Side-chain replacements in a minibinder against a rubredoxin-like protein

The target was a rubredoxin-like domain-containing protein from Bacteroidota.

Target sequence: MVTPHYTEEYYCTKCKESKNRFDVDKTWICPVCGSYVHIRIITEDKDQACIRILPKDLKPDDYILMNRNDQYRQIFAVKELDDKIQLNVEKYGSWRIPKNMYVLKLIGGWYIKKAGGKL

Starting binder sequence: DEDARLSEAQINERVDIIVEQAAARGIDVDPDQLYEMFLNIQSPAEYQKAVDDMIENQAEHSGQDPAEVKRILREIFAENTEEDLRLYREAAQ

The predicted pose of the binder on its target:
């Protein structure tokens, strides 16, 4: 299999601006207003809006994306361990990740359809 | 202090190489999980812990003998650690 073909686009809904990855990828919040950057996940059969969020801020019933060709998976529990966070994930089991590893959380379908998109 | 972030092209190339090496050894590593691992590493110092955690998760969920999966993945990453760290150190400038 050659390089996976998906594209991410980054947008701040409050500033109504597209963002460059390198401007946002330390914290995944907008450097101007502090809101979560909305991330457009584009694949052959997906055009969806996510945020990247720290695992400690995930909650039961949130939906995450572990693989671009996967269906979204529900989080059943969030447990803090000594140096990790454990997520109990629908049809996957226990996923133990570093506390600083961002996770894609589903927030909806993508809603900006034109160049210069505005909400 | 080192803001060491790889470009998308660098991450995809490293993912492709490692996935291919794992497949040759019978291990089916999720390329998106590797992509997210590399994206989340922001300094050379974070590399080894991120790799270790990814290997543990892969072994637990592989359906194969976890000890054997860990052994193989540790060998593969040992072959790749020098190049991966070189890329992060260069990016840290």
């Amino acid at each position: 299999m050659v390089t996976p073909h998906y594209t991410e686009e980054y947008y701040c809904t409050k500033c109504k601006e597209s963002k460059n990855r390198f401007d946002v990828d330390k914290t995944w919040i907008c450097p101007v207003c502090g809101s979560y950057v909305h991330i457009r996940i584009i694949t052959e059969d997906k055009d969806q809006a996510c945020i990247r969020i720290l695992p400690k801020d995930l909650k039961p019933d949130d939906y995450i994306l572990m693989n671009r060709n996967d269906q979204y998976r529900q989080i059943f529990a969030v447990k803090e361990l000594d140096d990790k966070i454990q997520l109990n994930v629908e049809k996957y089991g226990s996923w133990r990740i570093p506390k600083n590893m961002y996770v894609l959380k589903l927030i909806g379908g993508w809603y900006i359809k034109k160049a210069g998109g505005k909400l | 202090d080192e803001d060491a972030r790889l470009s998308e092209a660098q991450i995809n190339e490293r993912v492709d190489i490692i996935v291919e090496q794992a497949a040759a050894r019978g291990i089916d590593v999720d390329p998106d999980q590797l992509y997210e691992m590399f994206l989340n590493i922001q300094s050379p110092a974070e590399y080894q812990k991120a790799v270790d955690d990814m290997i543990e998760n892969q072994a637990e969920h592989s359906g194969q003998d976890p000890a054997e999966v860990k052994r193989i993945l540790r060998e593969i990453f040992a072959e790749n650690t020098e190049e991966d760290l070189r890329l992060y150190r260069e990016a840290a400038q």

All structures and binding effects described here were computed, not measured.

1. Changing binder Arg5 to Tyr left predicted binding about the same. In this loop, arginine had formed a salt bridge with target Asp25, hydrogen-bonded to the backbone of Phe22 and rested against both residues and Lys26. Tyrosine kept only the Lys26 contact, and the contacts did not explain why the losses cost so little. The starting design remained the baseline.

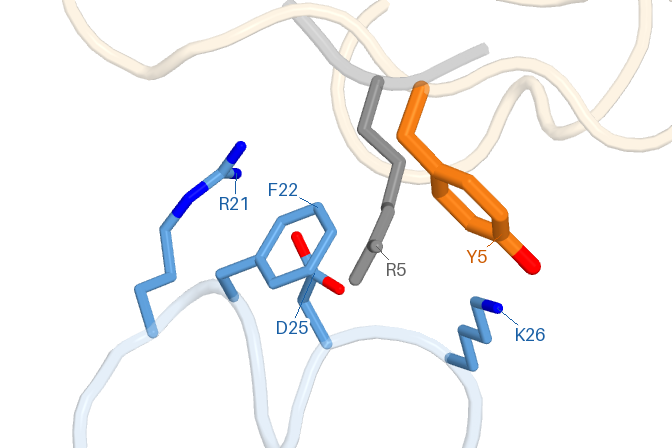
Arg5 to Tyr, with the old side chain in gray, the new one in orange, and target Arg21, Phe22, Asp25 and Lys26 in blue. The close-ups each come from a single predicted structure, whose polar contacts are dashed; only those that persist from model to model count as bonds in the text.

2. Ile17 to Val, in the binder's first helix, made no real difference to predicted affinity. Neither side chain touched the target consistently, which probably made the loss of one carbon unimportant. Ile17 stayed.

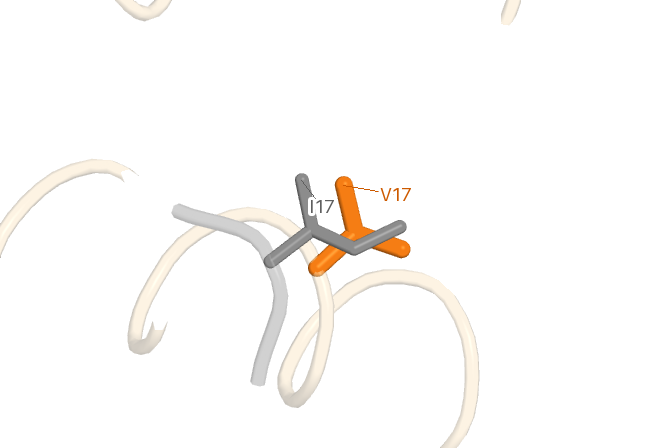
Ile17 to Val, with no target residue near enough to draw.

3. Predicted binding held steady when binder Asp3 was changed to Glu. The loop aspartate had formed a salt bridge with target Lys26, which the longer glutamate only grazed. A new salt bridge between binder Glu36 and target Arg68 may have compensated. The replacement was not kept.

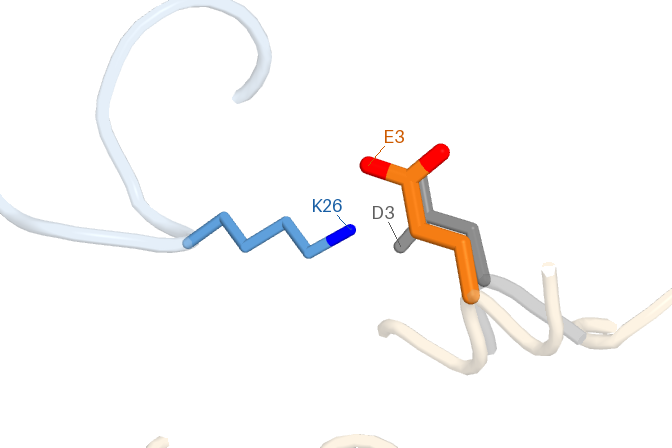
Asp3 to Glu beside target Lys26.

4. Gln42 to Arg, in the loop after the binder's second helix, gave similar predicted affinity. Glutamine had hydrogen-bonded to the target backbone at Asp25 and Lys26. Arginine retained only the Asp25 bond, and its charge found no salt-bridge partner. The baseline was unchanged.

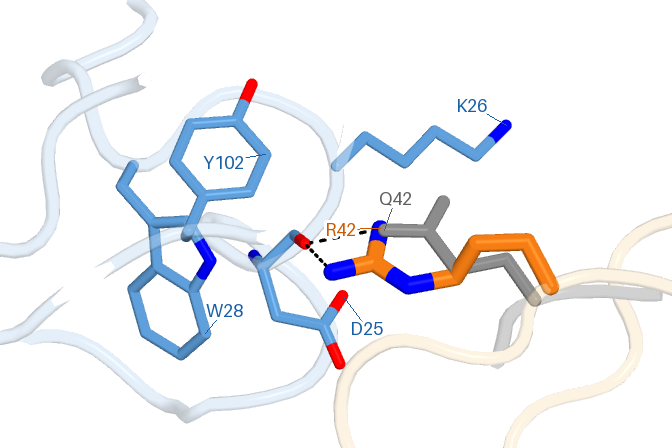
Gln42 to Arg near target Asp25, Lys26, Trp28 and Tyr102.

5. Asn12 to Tyr, in the binder's first helix, made predicted binding stronger. Asparagine had touched target Thr3, whereas tyrosine lay against His5 and hydrogen-bonded to the backbone of Tyr6. A broad ring tipped with a hydroxyl seemed to suit this loop, offering both surface and reach. Binder Asp16 also gained contact with target His5. This design became the baseline.

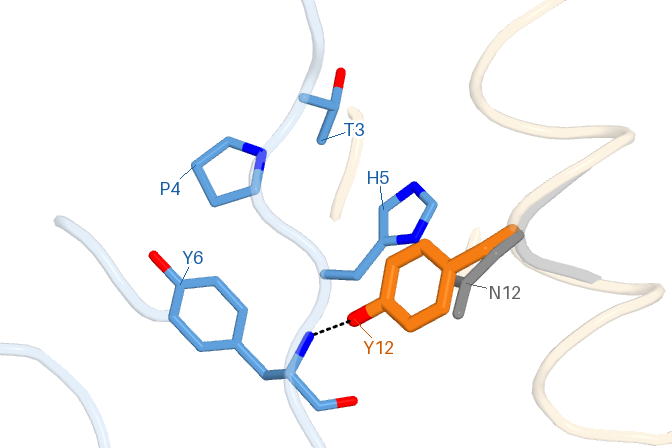
Asn12 to Tyr alongside target Thr3, Pro4, His5 and Tyr6.

6. With binder Arg5 changed to Ile, predicted binding was far weaker. The binder could no longer be placed reliably on the target, so its new contacts were unknown. Isoleucine could supply neither the salt bridge to target Asp25 nor the hydrogen bond to Phe22, but tyrosine had lost both harmlessly in trial 1, making this at most a partial explanation. Arg5 stayed.

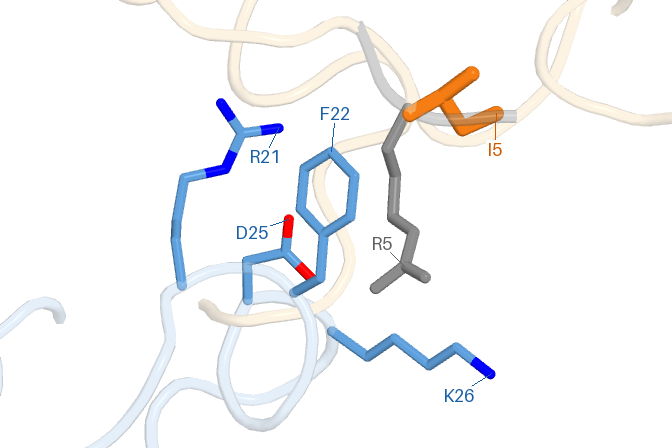
Arg5 to Ile, overlaid on the baseline's pose, with target Arg21, Phe22, Asp25 and Lys26.

7. Asp16 to Glu, in the binder's first helix, lowered predicted affinity. Aspartate had touched and hydrogen-bonded to target His5, while glutamate leaned on Met1 instead. Binder Tyr12 also lost its contact with target His5 and its bond to Tyr6, suggesting that one extra carbon unsettled the neighboring interactions. The replacement was dropped.

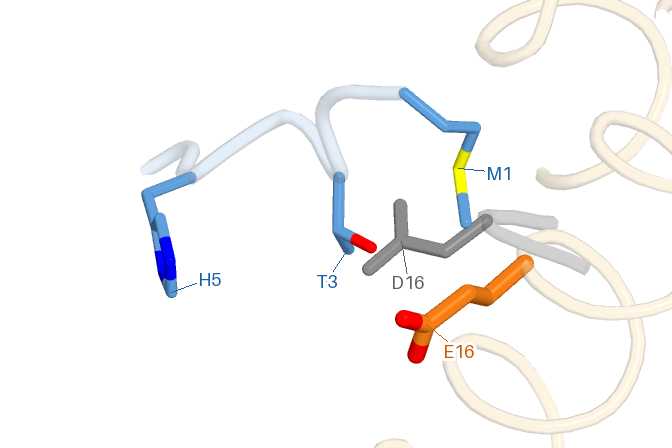
Asp16 to Glu near target Met1, Thr3 and His5.

8. Predicted affinity was higher after Asp32 to Arg, a charge reversal in the binder's second helix. Aspartate had contacted target Asn67 and formed a salt bridge and a hydrogen bond with Arg68. Arginine stretched along target Tyr6, Leu65, Met66 and Asn67 and paired with Glu8, apparently outweighing the nearby positive charge of Arg52. Target Arg68, meanwhile, gained bonds to binder Asp28, Val29 and Asp30. Arg32 joined Tyr12 in the baseline.

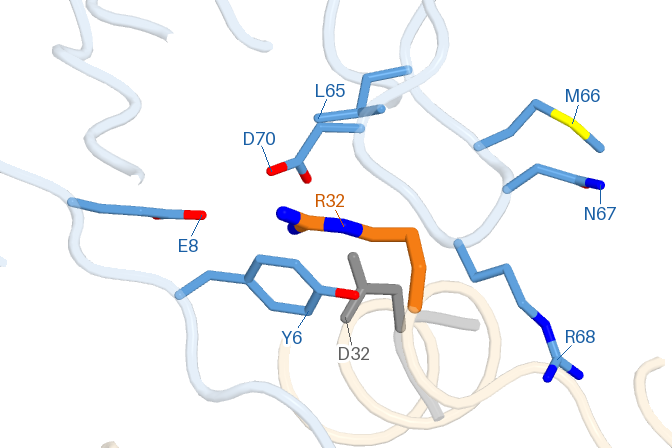
Asp32 to Arg among target Tyr6, Glu8, Leu65, Met66, Asn67, Arg68 and Asp70.

9. Changing binder Asp30 to Asn weakened predicted binding. This loop aspartate had sat against target Asn67 and Arg68 and hydrogen-bonded to the Arg68 backbone. Asparagine bonded to the Met66 backbone instead. Given their similar size, the difference probably lay in charge or hydrogen-bonding pattern. Asp30 was retained.

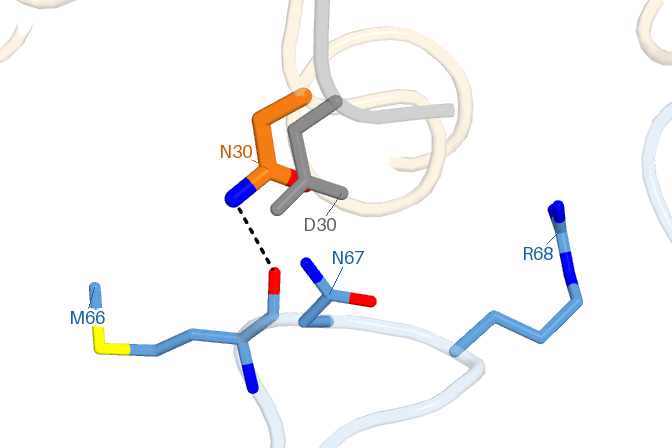
Asp30 to Asn beside target Met66, Asn67 and Arg68.

10. Binder Arg5 to Tyr, repeated on the current baseline, gave far lower predicted affinity. No dependable arrangement of the complex emerged to show what became of arginine's contacts with target Phe22, Asp25 and Lys26. The same replacement had been neutral in trial 1, so its effect appeared to depend on the rest of the binder. It was discarded.

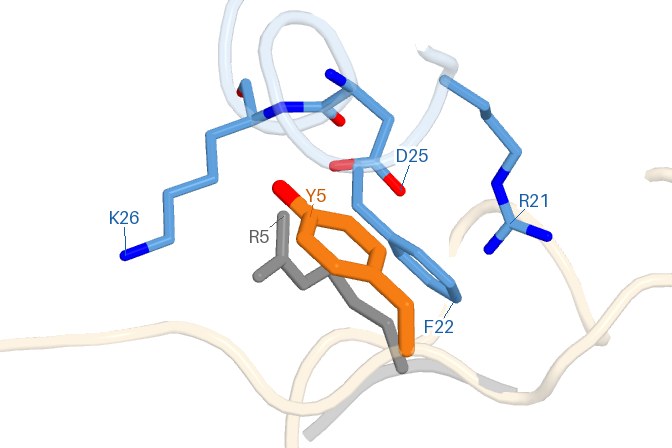
Arg5 to Tyr, overlaid on the baseline's pose, with target Arg21, Phe22, Asp25 and Lys26.

11. His61 to Leu, in the binder's third helix, made predicted binding much weaker. Histidine had hydrogen-bonded to the side chain of target Tyr92 and to the backbone at Tyr92 and Ser94. Leucine nestled against target Met66, Tyr92 and Trp95, but this nonpolar contact seemed a poor substitute for the bonds. His61 stayed.

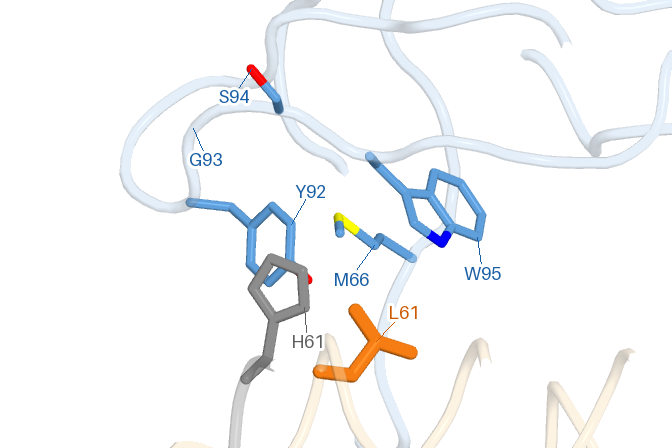
His61 to Leu near target Met66, Tyr92, Gly93, Ser94 and Trp95.

12. Glu36 to Phe, in the binder's second helix, sharply lowered predicted affinity. Glutamate had formed a salt bridge with target Arg52 despite lying near the target's acidic Glu8. The variant's placement was too uncertain to read contacts from, but a bulky, uncharged ring was plausibly a poor match for this charged patch. The baseline kept Glu36.

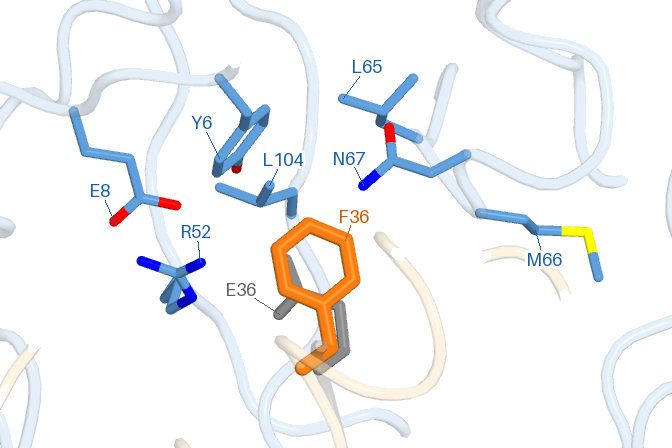
Glu36 to Phe among target residues including Tyr6, Glu8, Arg52 and Leu65.

13. Predicted binding grew stronger with Asp53 to Leu in the binder's third helix. Aspartate had formed a salt bridge with target Lys84. Leucine instead fitted against Lys84, Arg96, Ile97 and Pro98, where the carbon chains of the charged residues probably helped to form a nonpolar patch. Binder Glu46 also gained a hydrogen bond to target Asn100. Leu53 was carried forward.

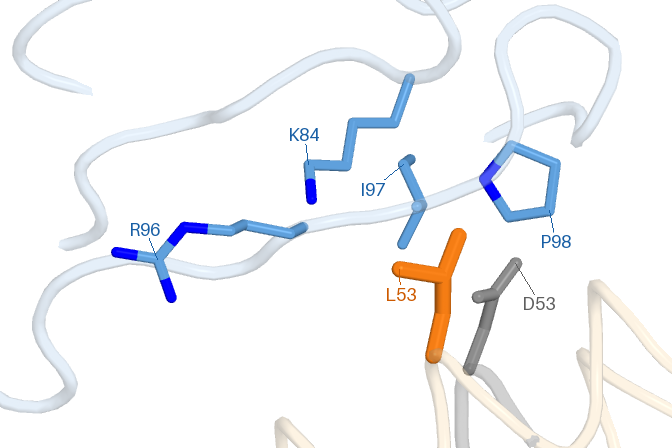
Asp53 to Leu beside target Lys84, Arg96, Ile97 and Pro98.

14. Changing binder Arg32 to Tyr left predicted affinity essentially level. Arginine's salt bridges with target Glu8 and Asp70 disappeared, but the ring touched target Thr3, Tyr6, Asn67, Arg68 and Asn69, and its hydroxyl bonded to the Pro4 backbone. The two large side chains seemed to offer comparable benefits by different routes. Arg32 remained in the baseline.

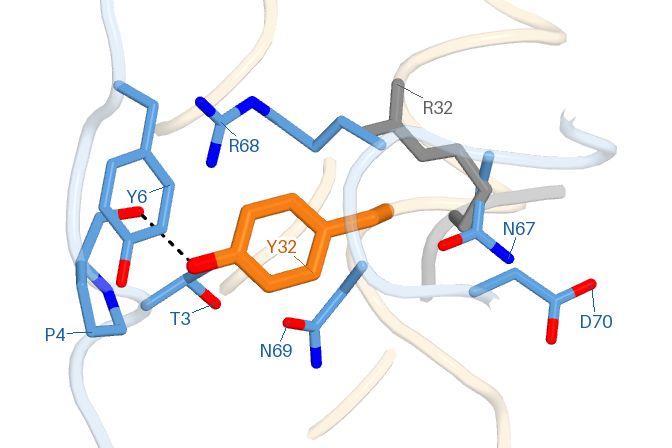
Arg32 to Tyr among target Thr3, Pro4, Tyr6, Asn67, Arg68, Asn69 and Asp70.

15. After Asn57 to Tyr, in the binder's third helix, predicted binding was far weaker. Asparagine had rested on target Trp95 and hydrogen-bonded to the backbone of Arg96. Tyrosine may have been too large to sit against this strand, though there was no trustworthy model of the complex to confirm it. Asn57 stayed.

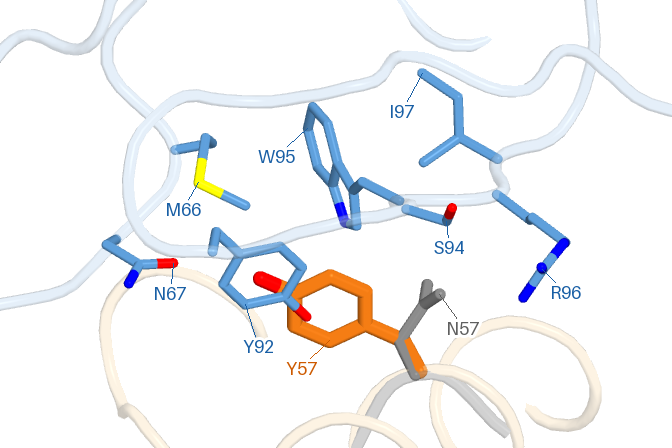
Asn57 to Tyr, overlaid on the baseline's pose, with target residues including Ser94, Trp95, Arg96 and Ile97.

16. Binder Gln42 to Asn had no clear effect on predicted binding. The shorter side chain lost glutamine's hydrogen bonds to the target backbone at Asp25 and Lys26 and made no lasting contact of its own. Together with trial 4, this suggested that those bonds contributed little. The baseline stood.

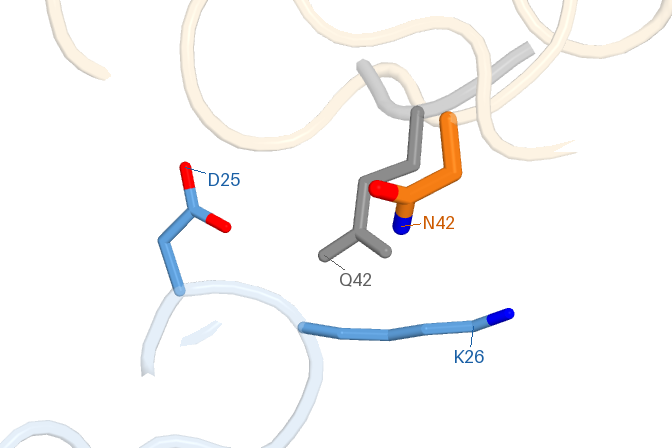
Gln42 to Asn near target Asp25 and Lys26.

The best design came from trial 13 and combined Asn12 to Tyr, Asp32 to Arg and Asp53 to Leu. Its predicted binding was far stronger than that of the starting design, and its interface was modelled with confidence.

Final binder sequence: DEDARLSEAQIYERVDIIVEQAAARGIDVDPRQLYEMFLNIQSPAEYQKAVDLMIENQAEHSGQDPAEVKRILREIFAENTEEDLRLYREAAQ

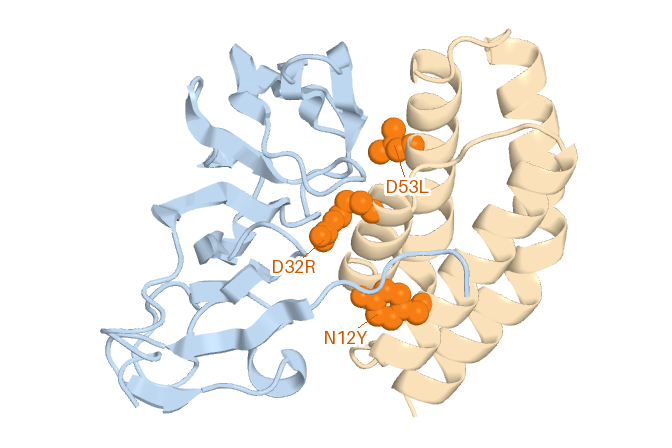
The whole final complex, with the target in pale blue, the binder in pale orange and the side chains that differ from the start as orange spheres.

Against this target, the predictions favored three features in the binder: tyrosine at position 12 to reach target His5 and Tyr6, a large side chain such as arginine or tyrosine at 32 to span target Tyr6 and Asn67, and nonpolar leucine at 53 to cover target Ile97 and Pro98.

They also favored keeping several polar binder residues: Arg5 opposite target Asp25, the short Asp16 by the target's N-terminal loop, Asp30 beside target Arg68, Glu36 opposite target Arg52, and Asn57 and His61 along the target strand from Tyr92 to Arg96. Binder positions 3, 17 and 42 tolerated the replacements tried. The changes to avoid were nonpolar or bulky aromatic replacements at 36, 57 and 61, and at 5 once Tyr12 was present. Even conservative replacements at 16 and 30 lowered predicted affinity.